# Nanobody mutations against an IrrE N-terminal-like domain-containing protein

The target was an IrrE N-terminal-like domain-containing protein from Erysipelotrichaceae: MLPNKIQSALSYCEGKNVYEIMEDNNIELLSIPLESAYGVILINDDKSIIIIDKALPWQCKEFVLWHEIGHFLLDHKNGEFHFLKNSKGERDINVFACLMLGGNMREWTYKGVPIEIAVNVYDYLSQNVYVKELLSDVYFLKR

The starting binder was this nanobody, numbered sequentially along the chain: EVQLVESGGGLVQAGGSLRLSCVASGIIVETQVIAWYRQPPGNERDWVATIYRDLTFYADSVKGRFTVSRDNAKNTLYLQMNSLEPEDTATYYCWDLTRDIWGQGTLVTVSS

Predicted structure:
């Protein structure tokens, strides 16, 4: 069974794209050259900013945005930098982001999820009875 | 060619104030995402504050006591530190997130 905070975040985001979530939460998107990370979020009570690397391929953008939104929804610490590239203990964030992307592990990697992250998320999800049933349906349908 | 130079550090008693400066060359600070970090003795660097355009962000430990500001004519950022506590003792750095450039740091020592 998924942690309650992940389930709540999934429910909150159901049926909405990344841009709708950002608008609803007063999050500005800034695309600039970044040499230290793929993306970062700065969280403020009043207004927050997601900064993504301008050089990101368009296919990778959605994963990075869901990852940073995951920090907003699951970690919500005022003013801290959250880096995709060097994050430790990021499993819950990556699980959230991959589930919002939808599909299976092949689709995640096509959308720019690093293979190490995609495998970790898949293994975590496959070890849960409820989530195993969900993954089995996706696998058989997508095969 | 891009440089950030911090200054204004020193020894101050608890409850006191200091203003740090971060002078930039080779970039225009107005268009950058720039942060203040601090490194307490024997510890890792901690985020303090960030400024981008008119938006400012503060760590919970300094909120209400520290203010970041920018003087575009001097291409300089400031960190106004009030109500200083011994726990604020650290080397303070400015960091240009956009270019991934760090300054050399300025030492702040707060005595009890």
């Amino acid at each position: 069974m998924l942690p309650n905070k992940i389930q709540s975040a999934l429910s909150y985001c159901e049926g909405k794209n990344v841009y709708e979530i950002m608008e609803d939460n007063n999050i500005e998107l800034l695309s600039i050259p970044l040499e230290s990370a793929y993306g970062v979020i700065l969280i403020n009570d009043d207004k927050s900013i997601i900064i993504i690397d301008k050089a990101l391929p368009w296919q990778c953008k959605e994963f990075v945005l869901w990852h940073e939104i995951g920090h907003f929804l699951l970690d919500h610490k005022n003013g801290e930098f959250h880096f995709l590239k060097n994050s430790k203990g990021e499993r819950d964030i990556n699980v959230f982001a991959c589930l919002m992307l939808g599909g299976n592990m092949r689709e995640w990697t096509y959308k720019g999820v690093p293979i190490e992250i995609a495998v970790n998320v898949y293994d975590y999800l496959s070890q849960n009875v409820y989530v195993k049933e969900l993954l089995s349906d996706v696998y058989f349908l997508k095969r | 060619e891009v440089q950030l130079v911090e200054s204004g550090g020193g020894l101050v008693q608890a409850g006191g104030s200091l203003r740090l400066s971060c002078v930039a060359s080779g970039i225009i600070v107005e268009t950058q995402v720039i942060a203040w970090y601090r490194q307490p003795p024997g510890n890792e660097r901690d985020w303090v504050a960030t400024i981008y355009r008119d938006l400012t962000f503060y760590a919970d430990s300094v909120k209400g006591r520290f203010t970041v500001s920018r003087d575009n004519a001097k291409n300089t950022l400031y960190l106004q530190m009030n109500s200083l506590e011994p726990e604020d003792t650290a080397t303070y750095y400015c960091w240009d997130l956009t270019r991934d450039i760090w300054g050399q740091g300025t030492l702040v020592t707060v005595s009890s």

Every structure and binding effect described here was predicted by computation, and none was measured.

1. L97E had a strongly negative predicted binding outlook against the starting design, which served as the baseline. In the binder's CDR3, L97 had rested against target F81, whereas the glutamate mutant could not be placed reliably on the target. A carboxylate is costly to remove from water and probably made a poor partner for that aromatic ring. Leucine was kept.

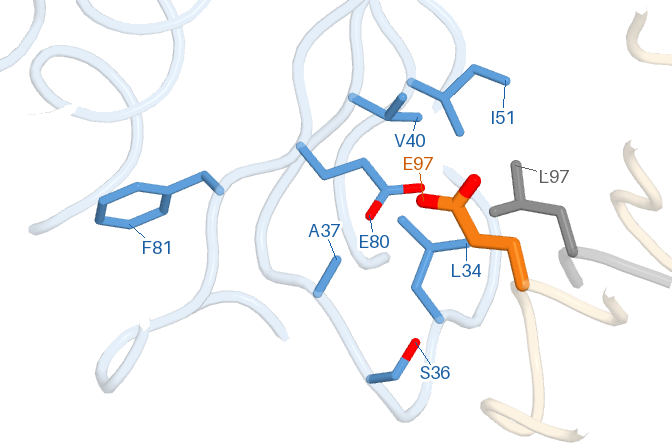
L97E near target L34, S36 and F81, with the old side chain in gray, the new one in orange and target residues in blue. Dashes in these pictures mark polar contacts in a single prediction; the text follows the consensus of the predictions, so the two can differ.

2. When Y52T was put into the binder, predicted affinity for the target fell. The CDR2 tyrosine had lain against target L30, and no dependable binding geometry emerged with threonine. The short, branched side chain may have been unable to cover the leucine as a ring could. The baseline was unchanged.

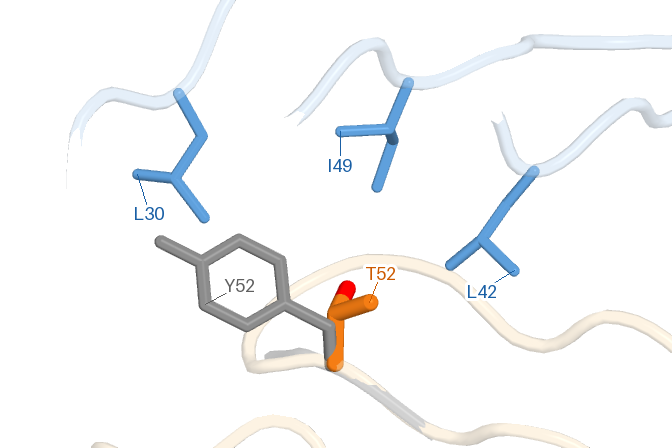
Y52T, laid onto the baseline's pose, beside target L30, L42 and I49.

3. D100R was flagged in the prediction as probably looser than the baseline. D100 in CDR3 had sat against target S36, but the mutant's placement was uncertain. Arginine reverses the charge and adds considerable length, and either could have been awkward beside this target loop. Aspartate stayed.

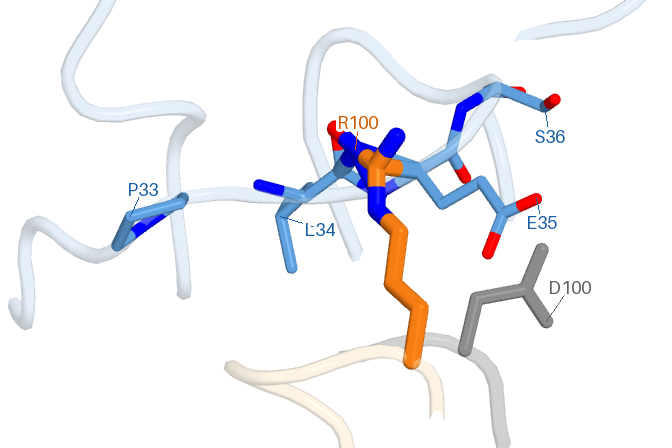
D100R alongside target P33, L34, E35 and S36.

4. Through V33D/L97I the binder was modified, and its computed affinity fell sharply. V33 in CDR1 had touched target I51, and binder L97 had touched target F81; the mutant had no trustworthy docked arrangement. A charge against I51 was a plausible cause, although isoleucine's different branching could also have disturbed CDR3. Neither mutation was carried forward.

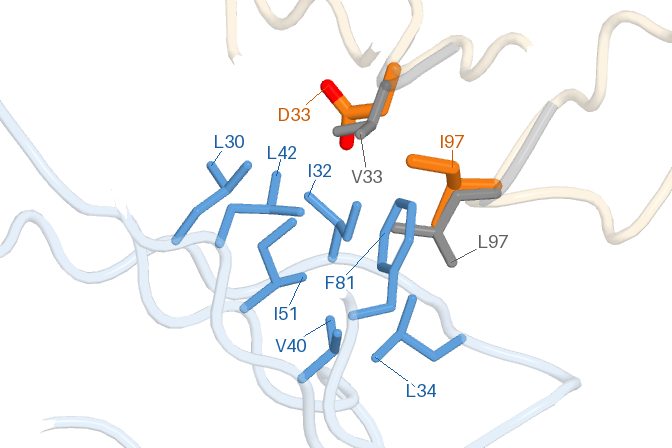
V33D/L97I, superimposed on the baseline's pose, with target I32, L42, I51 and F81.

5. Once T98I was introduced, the predicted verdict for binding was impairment. T98 in CDR3 had only grazed target I32, P33 and L34. A more hydrophobic residue might have seemed suited to those neighbors, but the mutant was not positioned with confidence, and the contacts did not explain the loss. Threonine was retained.

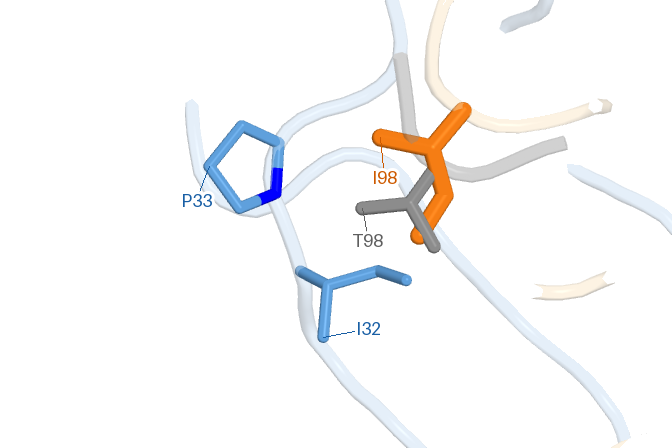
T98I next to target I32 and P33.

6. T98I/D100R had a negative predicted binding outlook. The pair replaced both the threonine that brushed target I32, P33 and L34 and the aspartate that met target S36, leaving the binding geometry unresolved. Each CDR3 mutation had been unfavorable alone, and neither rescued the other. The baseline stood.

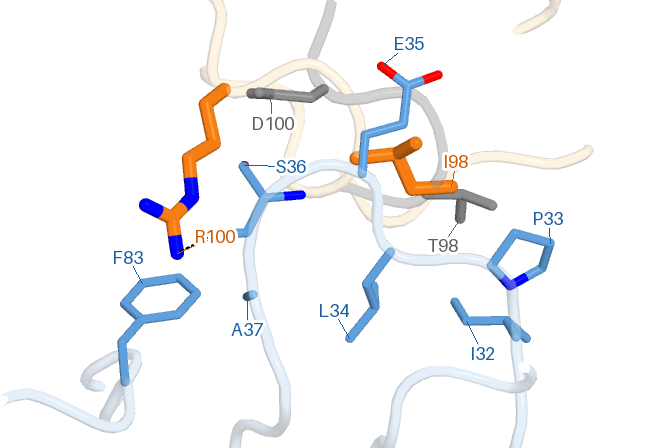
T98I/D100R with target I32, P33, L34, E35 and S36.

7. With F57M/W95T in the binder, expected affinity dropped steeply. F57 in CDR2 had covered target L42, I43, N44 and I49, while W95 in CDR3 had leaned on target F81. No reliable complex was obtained. Removing both aromatic side chains probably cost broad packing surfaces, though their shares of the loss could not be separated. Both mutations were discarded.

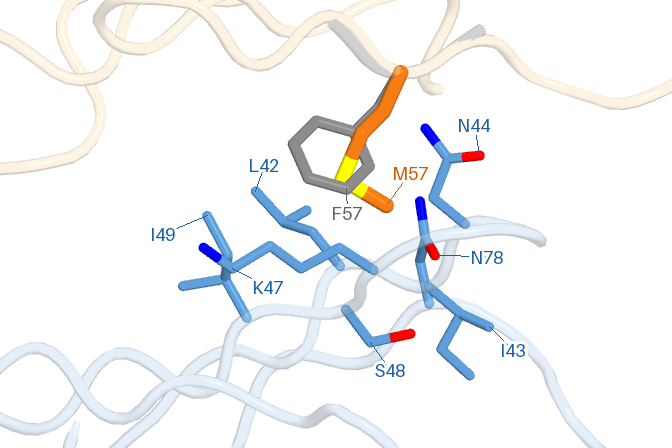
F57M among target L42, I43, N44 and I49.

8. V33T/R53G was flagged as probably much looser than the baseline in the modelling. Binder V33 had contacted target I51, whereas R53 in CDR2 had no consistent partner, and the mutant's contacts could not be assigned. Threonine keeps valine's shape but brings a hydroxyl to a nonpolar contact, and glycine can make a loop more flexible. Either could have contributed, and neither was kept.

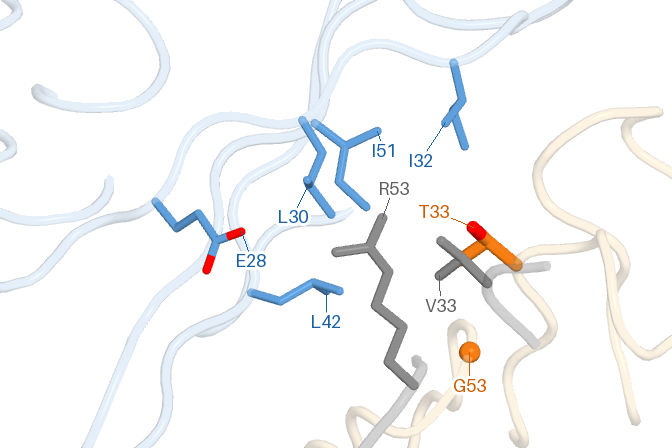
V33T/R53G near target E28, L30, L42 and I51.

9. V33I/T98I modified CDR1 and CDR3, and predicted affinity fell. The original valine had met target I51 and the threonine had skimmed target I32, P33 and L34, but neither isoleucine could be located with confidence. Since T98I had been unfavorable alone, this mutant said little about V33I. The baseline remained the starting design.

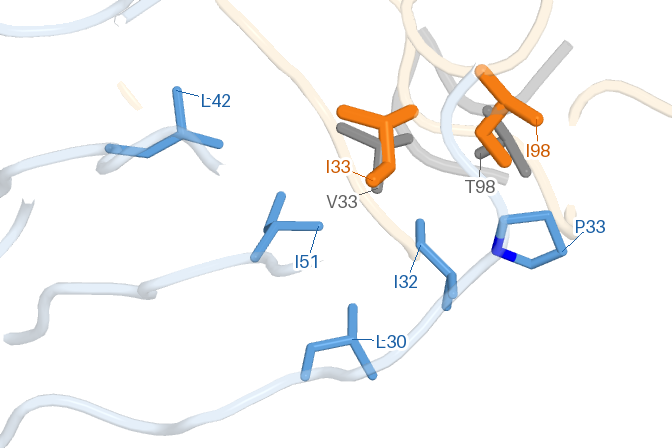
V33I/T98I with target I32, P33, L42 and I51.

10. With Y52F introduced, the computed verdict for binding was improvement. The CDR2 ring kept its contact with target L30 and also reached target I51. Elsewhere, binder W95 gained a contact with target S36, and binder D100 with target E35. Dropping the hydroxyl while keeping the ring probably gave a better fit against the aliphatic side chains of the target's strands. This mutant became the baseline.

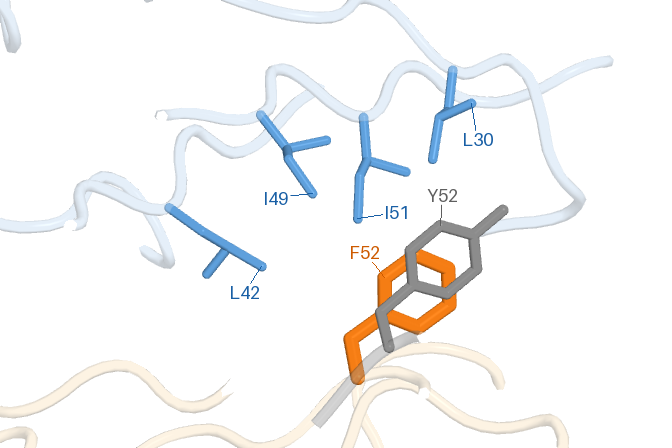
Y52F beside target L30, L42, I49 and I51.

11. D100Q had a strongly negative predicted outlook against the new baseline. Binder D100 had nestled against target E35 and S36, and glutamine left the complex poorly defined. Together with D100R, this suggested that the position favored aspartate's short reach or its charge, although no salt bridge was seen that would explain a need for the charge. The mutation was dropped.

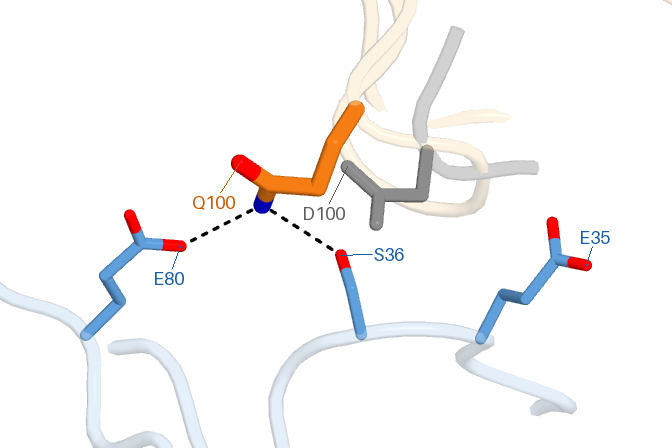
D100Q near target E35, S36 and E80.

12. When F57Y/T98K was put into the binder, modelled affinity fell a long way. Binder F57 had lain across target L42, I43 and N44, and in this baseline the backbone of binder T98 was hydrogen-bonded to that of target E35. The mutant gave no dependable placement. The added hydroxyl may have fitted poorly against the strand, or lysine may have unsettled the backbone pairing. Neither was adopted.

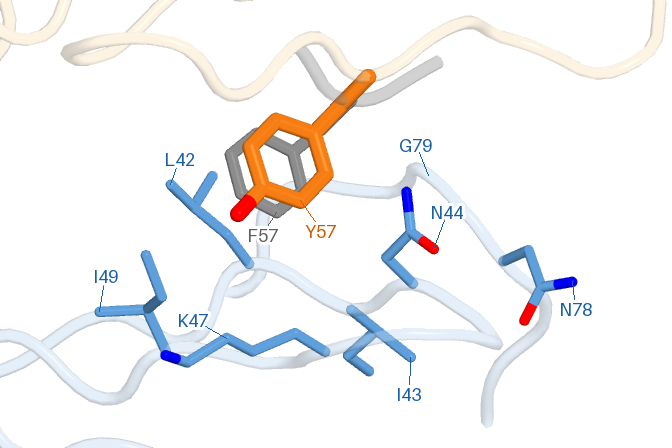
F57Y with target L42, I43, N44 and G79.

13. L55I/F57L was flagged by the prediction as probably looser than the baseline. In CDR2, I55 kept leucine's contact with target I49 and added N44, while L57 still met target L42, I43 and N44 and added G79. Binder F52 also gained target L42 and I49, and binder L97 gained target L34. However, binder T50 lost its contact with target L42, binder T56 its backbone hydrogen bond to target N44, and framework K63 its salt bridge with target D45. The extra packing apparently did not repay those losses, and the baseline was kept.

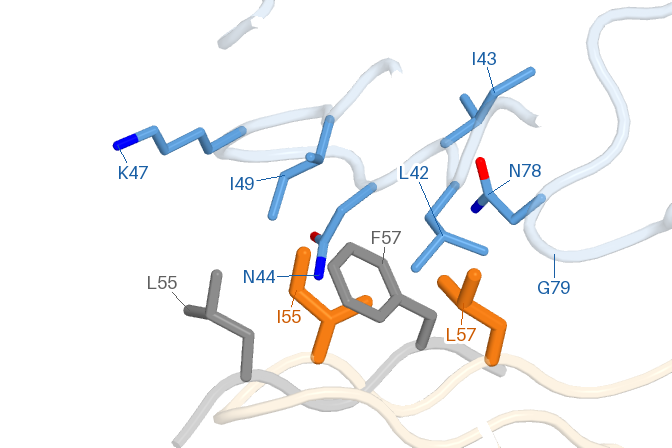
L55I/F57L among target L42, I43, N44, I49 and G79.

14. Through V33W/T98K the binder was altered, and its expected affinity fell sharply. Binder V33 had made only glancing contact with target I32, L42 and I51, and binder T98 had paired with the backbone of target E35. No credible arrangement emerged for the mutant. Tryptophan may have been too large for the available space, but T98K had also been part of another large loss, so the cause stayed open. Both were discarded.

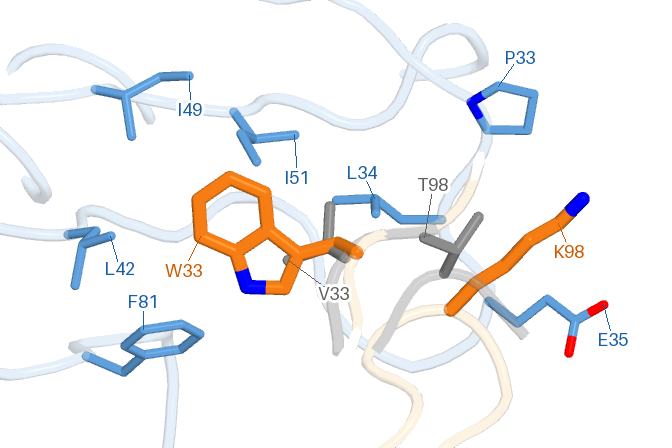
V33W/T98K near target P33, E35, L42 and I51.

15. Once L97R/T98S was introduced, the predicted verdict was severe impairment. Binder L97 and T98 had formed backbone-to-backbone hydrogen bonds with target S36 and E35, respectively, and the mutant's position was uncertain. Such bonds do not use the side chains directly, but a long charged residue or the loss of threonine's branching could have changed the loop shape that supported them. The baseline was unchanged.

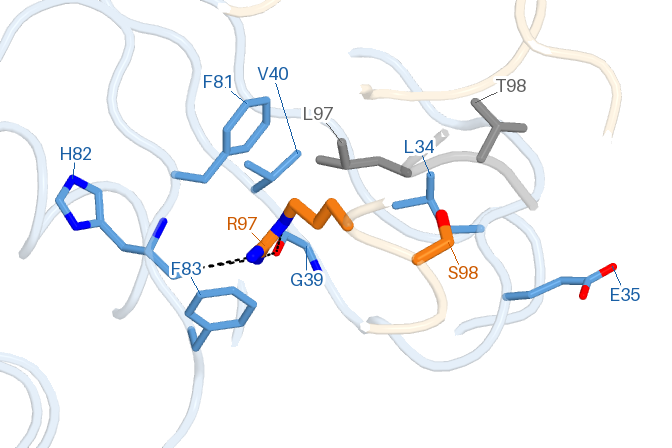
L97R/T98S with target L34, E35, V40 and F81.

16. V33I/L55D had a positive predicted binding outlook. Where valine had only brushed the target, the slightly larger I33 settled against target I32 and I51. At binder position 55, leucine's contact with target I49 gave way to a salt bridge between aspartate and target K47, and binder F52 gained target L42. Fuller hydrophobic packing and the new charge pair could both have helped, but neither mutation was tested alone. Both joined Y52F in the baseline.

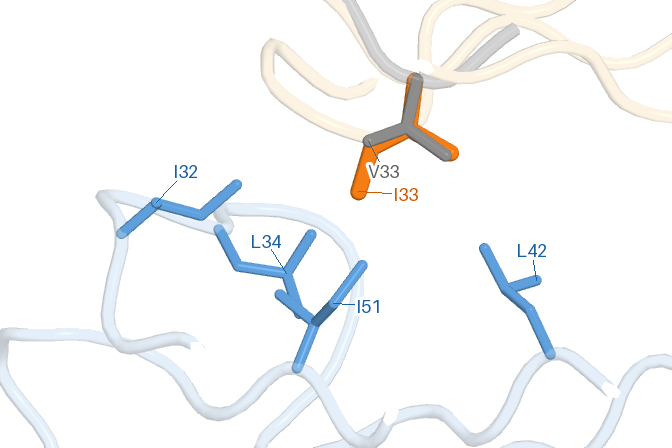
V33I beside target I32, L34, L42 and I51.

17. With F52R in the binder, predicted affinity dropped steeply. Phenylalanine had spanned target L30, L42 and I51, whereas arginine kept only L30. Salt bridges from binder R53 to target E28 and from binder R99 to target E35 disappeared, as did the backbone pairing of binder L97 with target S36. Binder F57 gained target I49, but a charge on the hydrophobic patch seemed to have disturbed both CDR2 and CDR3. Phenylalanine stayed.

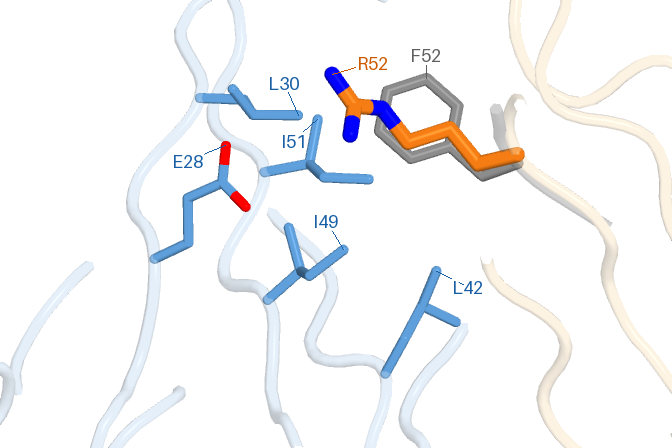
F52R near target E28, L30, L42 and I51.

18. F57K was flagged in the modelling as probably far looser than the baseline. The CDR2 ring had rested on target L42, I43 and N44, and the lysine mutant could not be placed reliably. A flexible, charged chain was probably a poor substitute for a flat nonpolar face on this strand. The mutation was not kept.

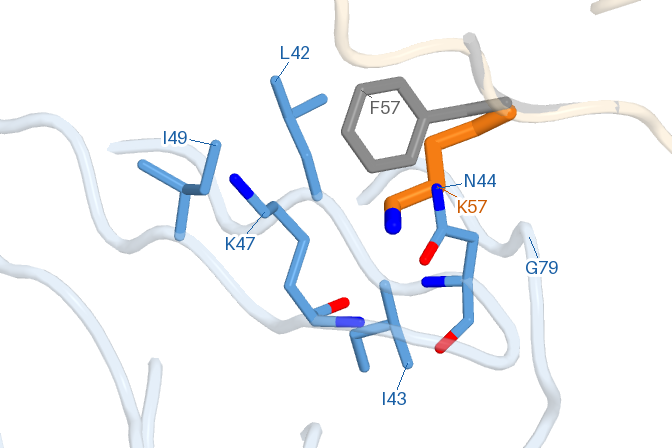
F57K, laid onto the baseline's pose, with target L42, I43, N44 and K47.

The best design overall was mutant 16, which carried V33I/Y52F/L55D. It was predicted to bind far better than the starting nanobody, with moderate confidence in the modelled interface.

Its sequence was: EVQLVESGGGLVQAGGSLRLSCVASGIIVETQIIAWYRQPPGNERDWVATIFRDDTFYADSVKGRFTVSRDNAKNTLYLQMNSLEPEDTATYYCWDLTRDIWGQGTLVTVSS

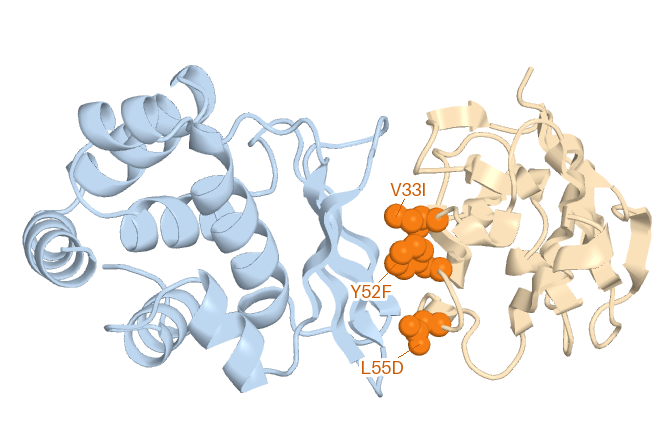
The whole final complex, with the target in pale blue, the binder in pale orange and the side chains that differ from the start as orange spheres.

Against this target, the predictions favored nonpolar side chains over the strand residues L30, I32, L42 and I51. Binder position 52 did best with phenylalanine, ahead of tyrosine, threonine and arginine. Phenylalanine was also favored at binder position 57, over target L42, I43 and N44, although only lysine was tested there alone. Isoleucine at binder position 33 reached target I32 and I51, and binder T50 added to the cover on target L42.

Around that patch, the favored design supplied polar partners. Binder D55 paired with target K47, binder T56 made a backbone hydrogen bond to target N44, and binder R53 paired with target E28 despite lying near the like charge of target K47. The predicted benefit of I33 and D55 was established only for the two together.

At the target's E35 and S36 loop, the predictions favored leaving CDR3 as it was. Binder L97 and T98 provided backbone hydrogen bonds, W95 and the short, acidic D100 lay against the loop, and R99 formed a salt bridge with target E35. The predictions argued against charged residues at binder positions 52, 57 and 97, isoleucine at 98 and longer side chains at 100. Aspartate, threonine and tryptophan at binder position 33 also appeared best avoided, though each was seen only alongside another mutation.